# A nanobody against a CARD domain-containing protein

The target, a CARD domain-containing protein from *Mastacembelus armatus*: MYVFLILTDQTSWAQFVQDVSEQVLNQLLDSLLQQGVINQEEMESARAETRADRARAVIDTVRRKGTEASSVLIDSLCQLDPHVFQNLGPDVK

The starting binder, a 122-residue nanobody: QVQLQESGGGLVQAGGSLRLSCAASGSIPRMVVGGWYRQAPGKEREFVATITRYGRINYADSVKGRFTISRDNAKNTVYLQMNSLKPEDTAVYYCAVLIIDAAQGNIPYYYWGQGTQVTVSS

This is the structural model for those sequences.
């Protein structure tokens, strides 16, 4: 019985930070604000960052807000970019 | 740890149907995303379908209208109903789930099944 495990916080979110486009990230921020996951101040603080730092800031902010907020972020991301997790599977050579 | 058990693959005639299941077992705090991917011989792995715990569903264009993804949160199981199967649907189908755990700081962990063979003959 095989289970392929990609088990690091740095692997899953590191790939997201590396790959997310500016457009998807800005749409994600708008969606999170509209859903009440982040507030206006958090939105403005995130938008002040470069793309990669903005992505990290969104992740860190949402993670600290709890399990439901984190689930909503992932749900919203799946809608905006359904391929975002496609490359997180096993890298077998 | 989480273990994924895929079932429901096999050989079917073109126009036929199969239902794939992916049961997650072990410590499953919260499965946020369940999905299916496939890889045909000599081709890159491709997205087929995903479903979130909030009911948000996405399909690849090549399967839209023929395949239906669903989930049973009580059983931690994801399903793929495949209708009107074509020879080009022949591939190994992989289940994948994204799980978060408050005890792990709400960091997502992505688990991947071993795959189940689907073969559609003409």
């Amino acid at each position: 019985m095989y289970v392929f495990l990609i088990l690091t916080d740095q692997t899953s979110w590191a790939q997201f930070v590396q790959d997310v486009s500016e457009q998807v990230l800005n749409q994600l921020l708008d969606s999170l604000l509209q859903q009440g996951v982040i507030n206006q101040e958090e939105m403005e603080s995130a938008r002040a960052e470069t793309r990669a730092d903005r992505a990290r800031a969104v992740i860190d902010t949402v993670r600290r807000k709890g399990t439901e907020a984190s689930s909503v972020l992932i749900d919203s991301l799946c809608q905006l970019d359904p391929h975002v997790f496609q490359n997180l599977g096993p890298d077998v050579k | 740890q989480v273990q994924l058990q895929e079932s429901g693959g096999g050989l079917v005639q073109a126009g036929g149907s199969l239902r794939l299941s992916c049961a997650a077992s072990g410590s499953i705090p919260r499965m946020v995303v369940g999905g299916w991917y496939r890889q045909a011989p000599g081709k890159e792995r491709e997205f087929v379908a995903t479903i979130t715990r909030y009911g948000r569903i996405n399909y690849a264009d090549s399967v839209k209208g023929r395949f239906t993804i669903s989930r049973d949160n009580a059983k931690n199981t994801v399903y793929l109903q495949m209708n009107s199967l074509k020879p080009e649907d022949t591939a190994v189908y992989y289940c994948a789930v994204l799980i978060i755990d408050a005890a792990q700081g709400n960091i997502p962990y992505y688990y991947w099944g071993q795959g189940t063979q689907v073969t559609v003959s003409s």

Residues are numbered sequentially along each chain, not by an antibody scheme. The nanobody's CDR1 and CDR2 loops lie against the target helix running from Thr67 to Gln79. Its CDR3 reaches that helix, the target's N-terminal region and the patch around Phe85 and Leu88, while its framework meets the target's Pro82, His83 and Gln86.

Nothing here has been made or tested: all structures and binding effects are computed predictions. Each variant makes one swap in the incumbent, the best design so far. Swapped residues always belong to the binder, and the residues they touch belong to the target.

## The helix face

The first variant changes threonine 52 to arginine in CDR2, where the threonine packs on Asp75 and Cys78 and hydrogen-bonds to Asp75. Carrying this swap, the binder is predicted to attach far less firmly. No reliable pose emerges. Arginine complements aspartate in charge, but is probably too long for this close approach.

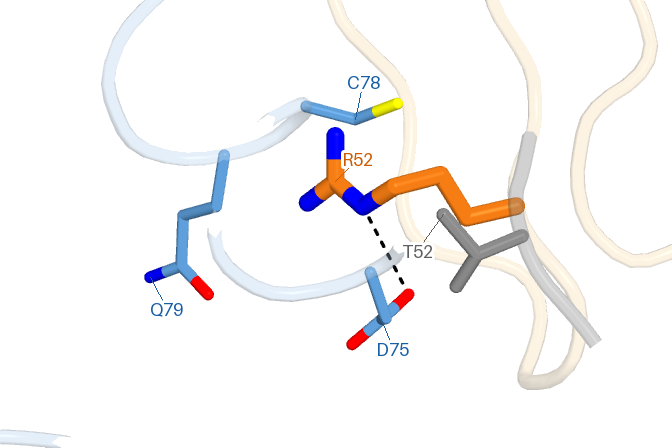
Threonine 52 to arginine beside the target's Asp75, Cys78 and Gln79, with the old side chain gray, the new one orange and target residues blue. These views use one predicted model apiece and draw its polar contacts as dashes; the text goes by what most predictions agree on, which may be fewer bonds.

Nearby, Tyr54 lies across Glu68, Ser71, Val72 and Asp75, hydrogen-bonding to Glu68. After the swap of tyrosine 54 to threonine, the modelled binder holds on much more loosely than the incumbent. Its placement becomes uncertain, plausibly because threonine can neither cover this surface nor reach Glu68.

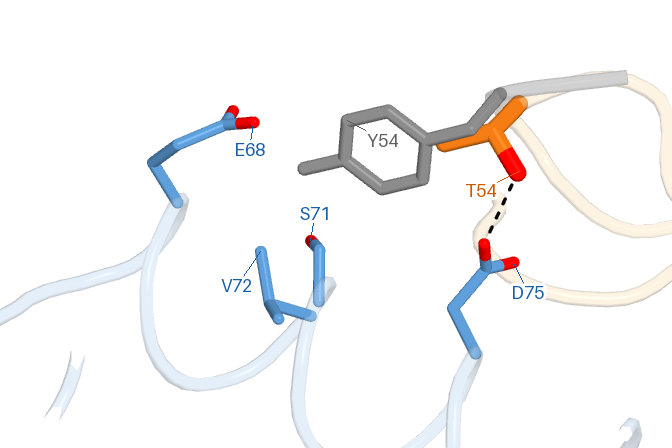
Tyrosine 54 to threonine, with the target's Glu68, Ser71, Val72 and Asp75.

In CDR3, Asn106 packs on Thr67 and Ser70 and hydrogen-bonds to Thr67 and the Arg63 backbone. When asparagine 106 to tryptophan is assessed, predicted binding is far weaker. The complex has no dependable geometry; a bulky indole likely fits poorly where a small amide meets polar partners.

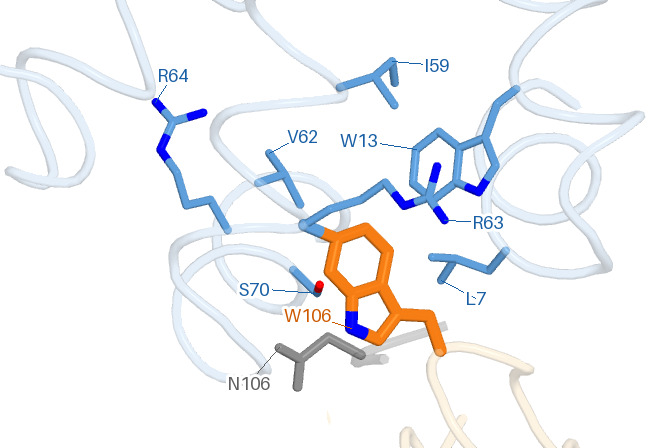
Asparagine 106 to tryptophan, with target residues including Trp13, Val62, Arg63 and Ser70.

Valine 33 to serine alters a CDR1 residue resting on Cys78. Once serine is in place, the binder is expected to bind much more loosely. Again no trustworthy pose results. Losing nonpolar packing may contribute, though that modest contact hardly explains so large an effect.

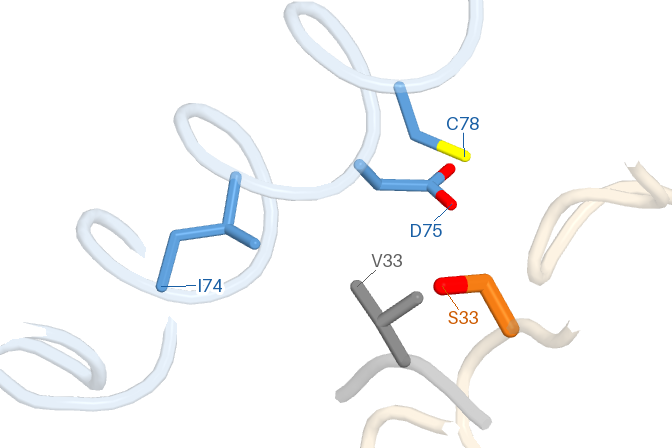
Valine 33 to serine, with the target's Ile74, Asp75 and Cys78.

## The surface around Phe85

Tyrosine 110 to arginine replaces a CDR3 ring that packs on Phe85 and Leu88. Computationally, this variant binds more favorably, and it becomes the incumbent. Arg110 packs on Phe85, Gln86 and Asp91, hydrogen-bonds to the backbone of Phe85, Gln86 and Leu88, and forms a salt bridge with Asp91. Its own backbone pairs with that of Pro90 and Val92. Arginine's reach and multiple donors seem well suited to these backbone carbonyls and the neighboring acid. The binder's Tyr37 and Ala96 also settle on Phe85, although its Asn106 and Ile107 lose contact with Arg63.

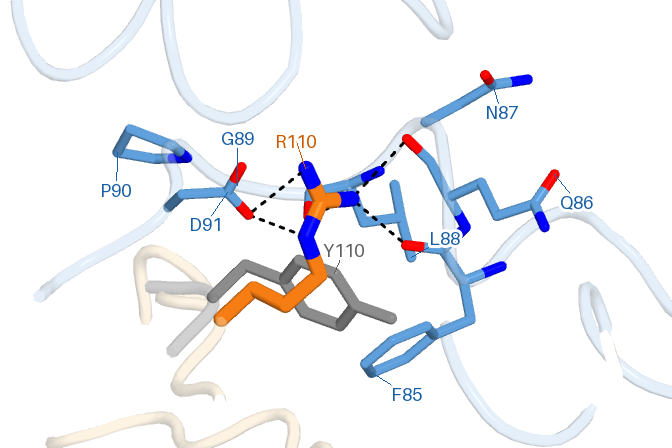
Tyrosine 110 to arginine, with the target's Phe85 through Asp91.

## CDR2 along the helix

Tyr54, still bonded to Glu68 and packed on Ser71, Val72 and Asp75, is the site of tyrosine 54 to leucine. The predicted grip loosens. Leucine keeps Val72 and Asp75 but gives up Ser71 and the Glu68 bond, suggesting that nonpolar bulk replaces only part of tyrosine's contribution.

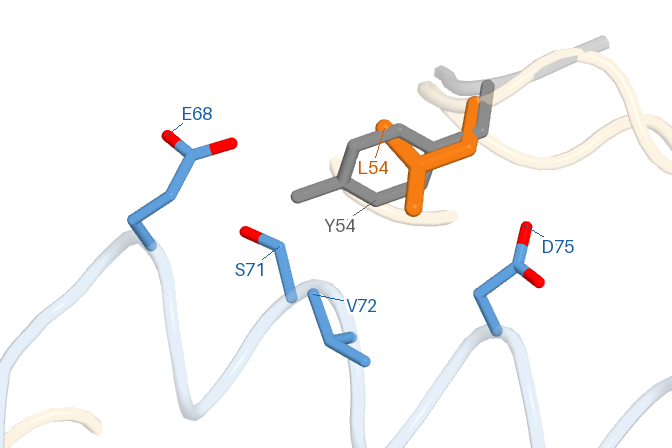
Tyrosine 54 to leucine, with the target's Glu68, Ser71, Val72 and Asp75.

Tyrosine 54 to phenylalanine removes just the hydroxyl that meets Glu68. Carrying it, the binder is expected to attach less firmly. The ring keeps its packing, and the binder's Arg53 gains a salt bridge with Glu68, while its Arg30 loses a hydrogen bond to Ser71. Together, the swaps here suggest a need for a hydroxyl held out on a ring.

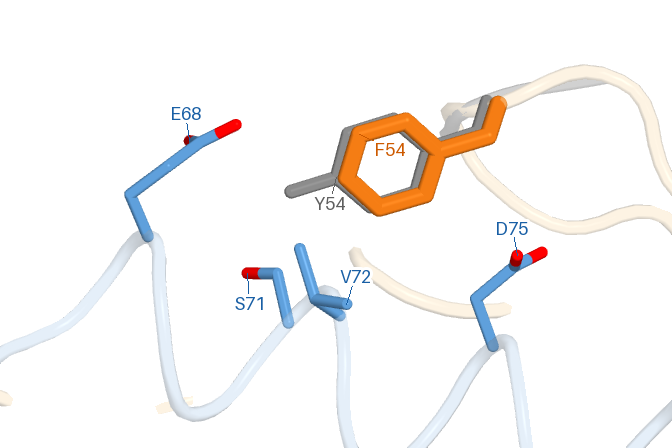
Tyrosine 54 to phenylalanine, with the target's Glu68, Ser71, Val72 and Asp75.

Arg56 forms a salt bridge with Asp75, hydrogen-bonds to its backbone and to Gln79, and packs on both and on Cys78. After arginine 56 to aspartate, the modelled hold is looser than the incumbent's. Asp56 keeps the Gln79 contacts but brings negative charge close to Asp75, so repulsion is a likely cause.

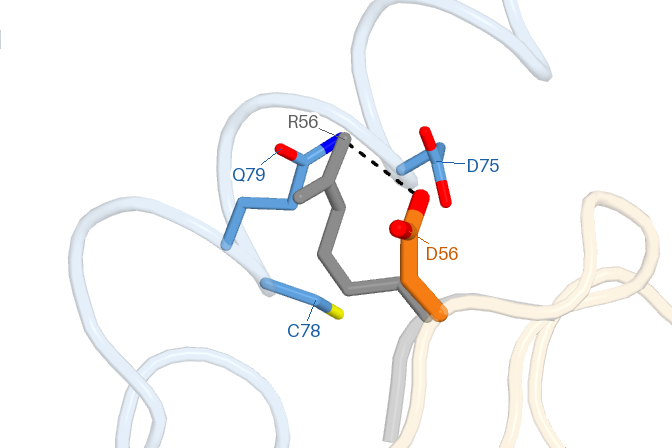
Arginine 56 to aspartate, with the target's Asp75, Cys78 and Gln79.

Asn58 hydrogen-bonds to the Cys78 backbone and packs on Pro82. Assessed for binding, the asparagine 58 to lysine variant is predicted to be weaker. Lysine only grazes those residues; its long, flexible chain apparently cannot place a donor where the short amide does.

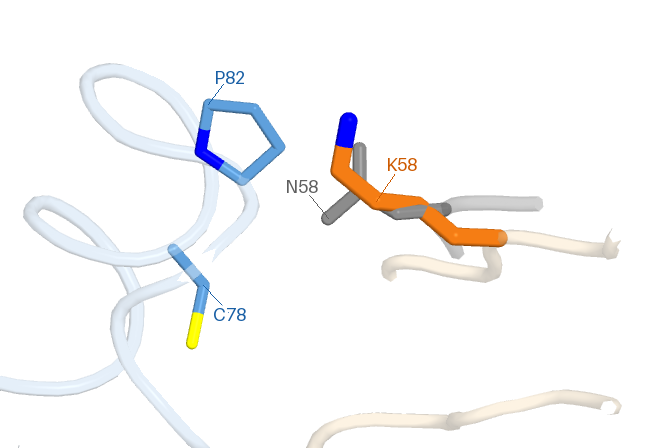
Asparagine 58 to lysine, with the target's Cys78 and Pro82.

Arginine 56 to threonine returns to the side chain paired with Asp75 and touching Cys78 and Gln79. Once this swap is made, the binder is predicted to bind more tightly, and the variant becomes the incumbent. Thr56 hydrogen-bonds to Asp75 and packs on Cys78 and Gln79. The salt bridge is evidently dispensable: a compact neutral donor may engage Asp75 without aspartate's repulsion or the cost of immobilizing arginine.

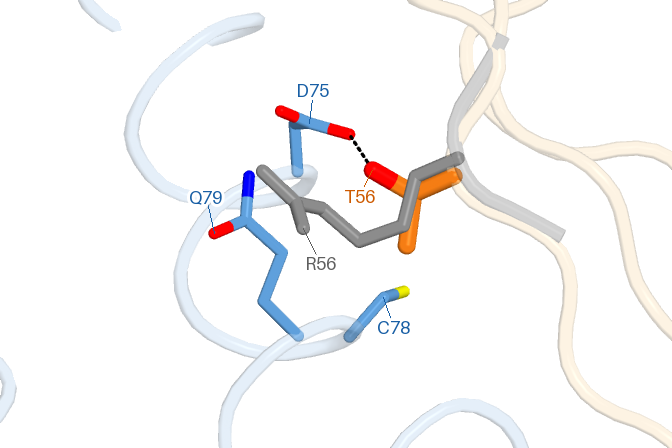
Arginine 56 to threonine, with the target's Asp75, Cys78 and Gln79.

## CDR3 and its target neighbors

Proline 108 to leucine changes a residue packed on Trp13. In the calculation, this variant binds less favorably than the incumbent. Leucine keeps Trp13, adds Ile74, Leu88 and Gly89, and makes a backbone hydrogen bond to Ser12, while the binder's Tyr109 leaves Pro90. Broader contact does not help, perhaps because proline's ring holds the loop in shape.

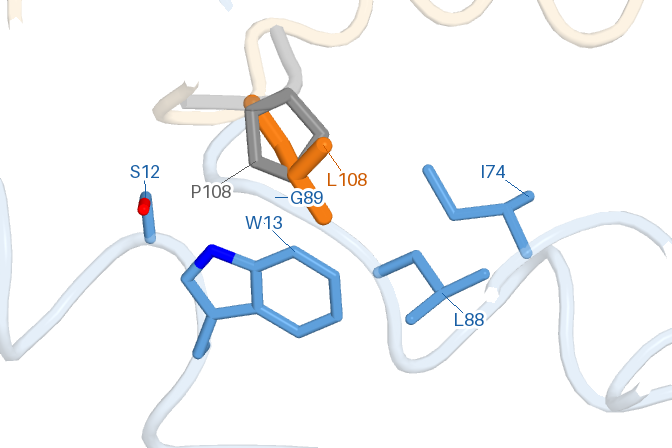
Proline 108 to leucine, with the target's Ser12, Trp13, Ile74, Leu88 and Gly89.

Isoleucine 107 to alanine shortens a side chain now resting on Thr8. The modelled grip tightens, and this variant takes over as incumbent. Ala107 packs on Asp9, and the binder's Gly105 loses a backbone hydrogen bond to Arg63. These contacts do not explain the gain, though a small residue may sit more easily against this polar edge.

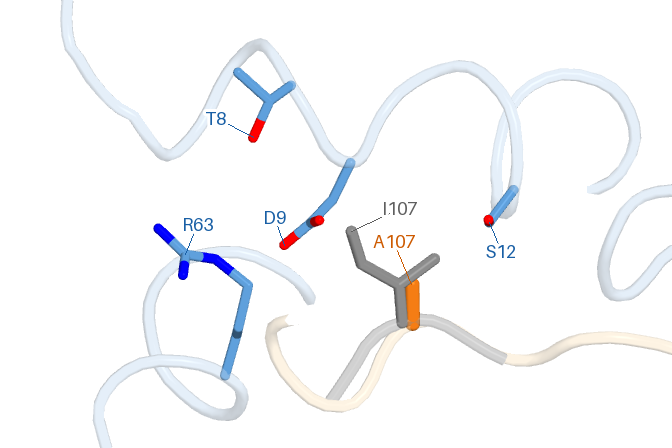
Isoleucine 107 to alanine, with the target's Thr8, Asp9, Ser12 and Arg63.

Gly105 now only brushes Arg63. Carrying glycine 105 to lysine, the binder is expected to attach about as firmly, so the incumbent stays. Lysine likewise makes little contact, and the binder's Pro108 loses a backbone bond to Ser12. The position seems peripheral.

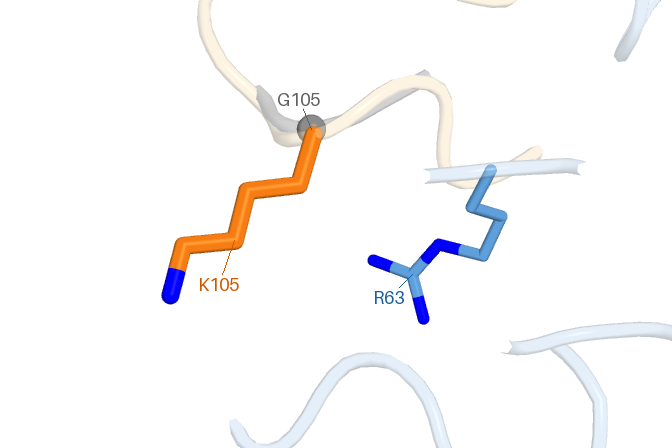
Glycine 105 to lysine, with the target's Arg63.

Tyr109 lies on Pro90 and Val92. After tyrosine 109 to serine, the predicted hold is about as tight as before, and the incumbent is kept. Serine scarcely reaches either residue, which suggests that the ring's packing contributes little.

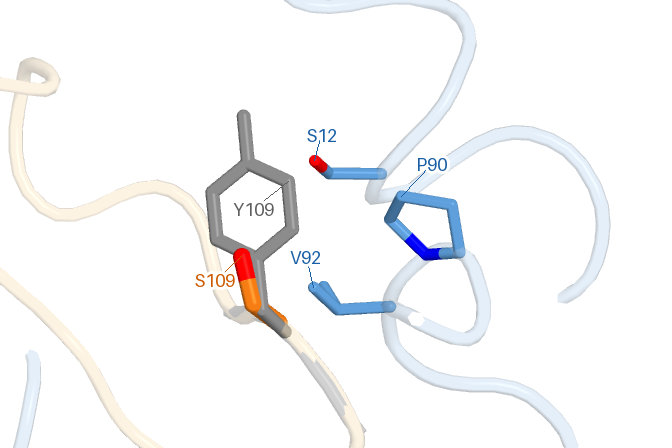
Tyrosine 109 to serine, with the target's Ser12, Pro90 and Val92.

Arginine 110 to aspartate reverses the charge that engages Asp91 and the backbone of Phe85, Gln86 and Leu88. The assessment predicts far weaker binding. The binder shifts, leaving Asp110 merely packed on Leu88. A short carboxylate cannot donate to carbonyls and would probably be repelled by Asp91.

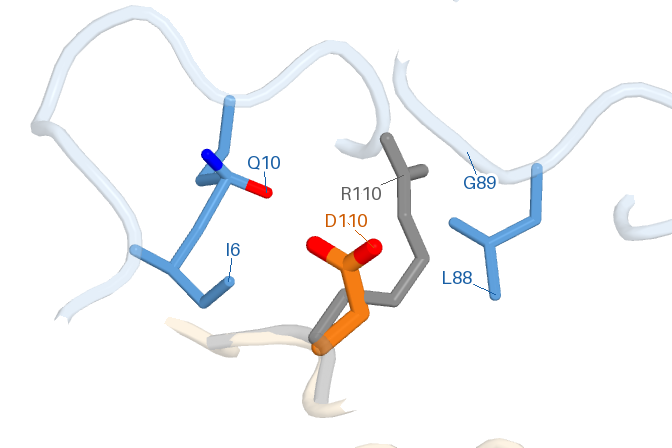
Arginine 110 to aspartate, with the old binder laid onto the new pose and the target's Ile6, Gln10, Leu88 and Gly89.

Arginine 110 to phenylalanine puts a ring in place of the same polar network. With this swap installed, the binder is expected to bind much more loosely. The pose moves, and Phe110 packs on Phe85 and Leu88 as the original tyrosine does. Packing alone apparently cannot replace arginine's bonds.

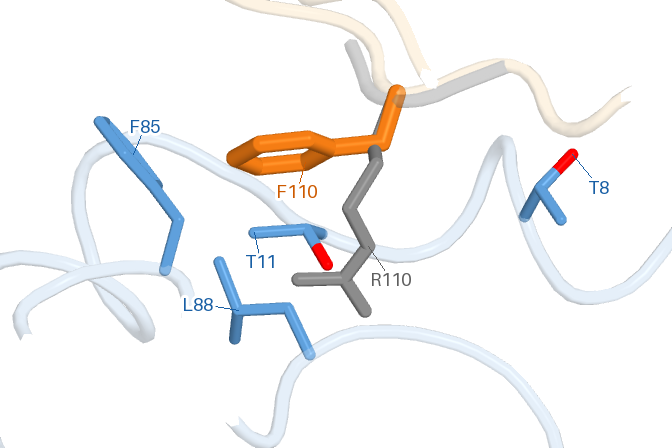
Arginine 110 to phenylalanine, with the old binder laid onto the new pose and the target's Thr8, Thr11, Phe85 and Leu88.

In the incumbent, Pro108 packs on Ser12, Trp13 and Gly89, with a backbone hydrogen bond to Ser12. Computationally, proline 108 to methionine binds less favorably. Methionine keeps that bond and packs on Trp13 and Leu88, but the binder's Ile100 slips from Thr67 and Ser71 toward Ile74. As with leucine, losing proline's constraint may unsettle the loop.

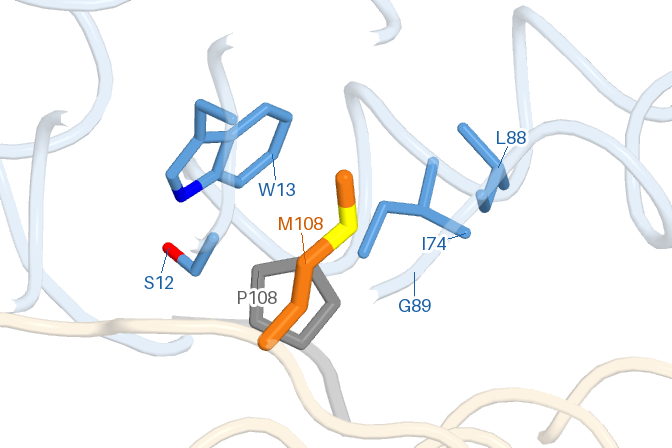
Proline 108 to methionine, with the target's Ser12, Trp13, Ile74, Leu88 and Gly89.

Isoleucine 100 to histidine alters a side chain seated on Thr67, Ser70 and Ser71. The predicted grip loosens greatly, and no credible pose is found. Although these target residues are polar, they probably form a snug surface that suits a branched aliphatic chain better than a flat, polar ring.

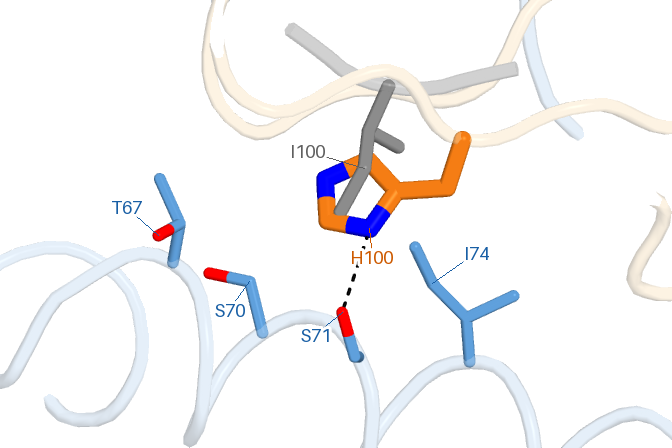
Isoleucine 100 to histidine, with the target's Thr67, Ser70, Ser71 and Ile74.

Arginine 110 to serine trims the side chain that spans Phe85, Gln86, Leu88 and Asp91. Carrying it, the binder is predicted to attach far less firmly. The pose changes and Ser110 ends up against Leu7. Serine can donate a hydrogen bond, but presumably lacks the reach and charge this site favors.

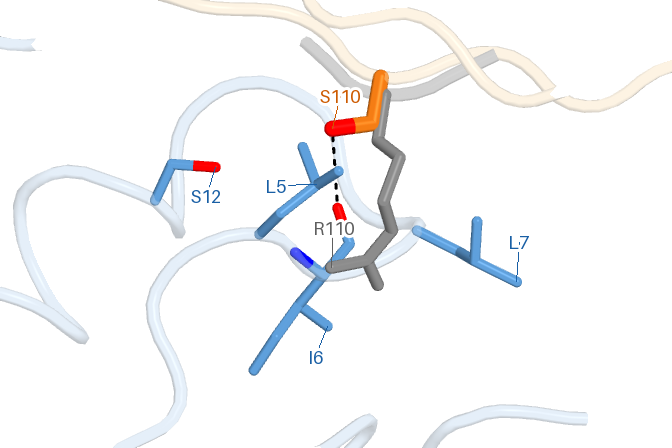
Arginine 110 to serine, with the old binder laid onto the new pose and the target's Leu5, Ile6, Leu7 and Ser12.

## The interface as a whole

The best design combines tyrosine 110 to arginine, arginine 56 to threonine and isoleucine 107 to alanine. It is predicted to bind far better than the starting nanobody, with a confidently modelled interface.

Its sequence: QVQLQESGGGLVQAGGSLRLSCAASGSIPRMVVGGWYRQAPGKEREFVATITRYGTINYADSVKGRFTISRDNAKNTVYLQMNSLKPEDTAVYYCAVLIIDAAQGNAPYRYWGQGTQVTVSS

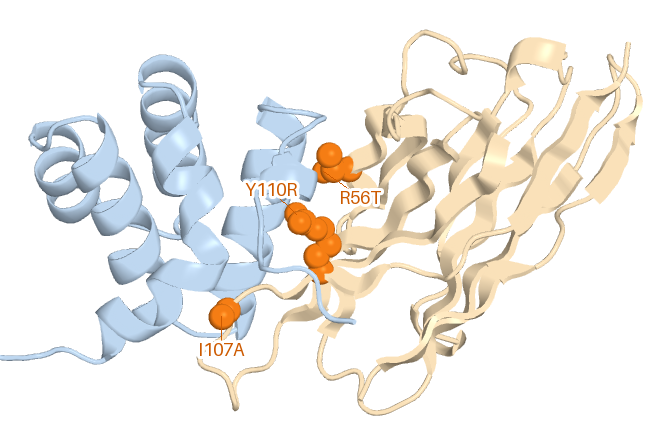
The final complex, with the target pale blue, the binder pale orange and side chains that differ from the start as orange spheres.

Along the target's helix, the predictions favor short, neutral hydrogen-bonding residues: binder Thr52 and Thr56 at Asp75, Asn58 at the Cys78 backbone and Asn106 at Thr67. They favor branched nonpolar residues at binder positions 33 and 100, and tyrosine at 54, offering both a ring and a hydroxyl for Glu68. Beyond the helix, they favor arginine at 110, linking the target's backbone around Phe85 to Asp91, along with proline at 108 and a small residue at 107. Positions 105 and 109 tolerate the swaps tried.

The predictions argue against long or bulky replacements at 52, 58 and 106, polar ones at 33 and 100, an acid facing Asp75 or Asp91, and trading Pro108 or Arg110 for hydrophobic packing.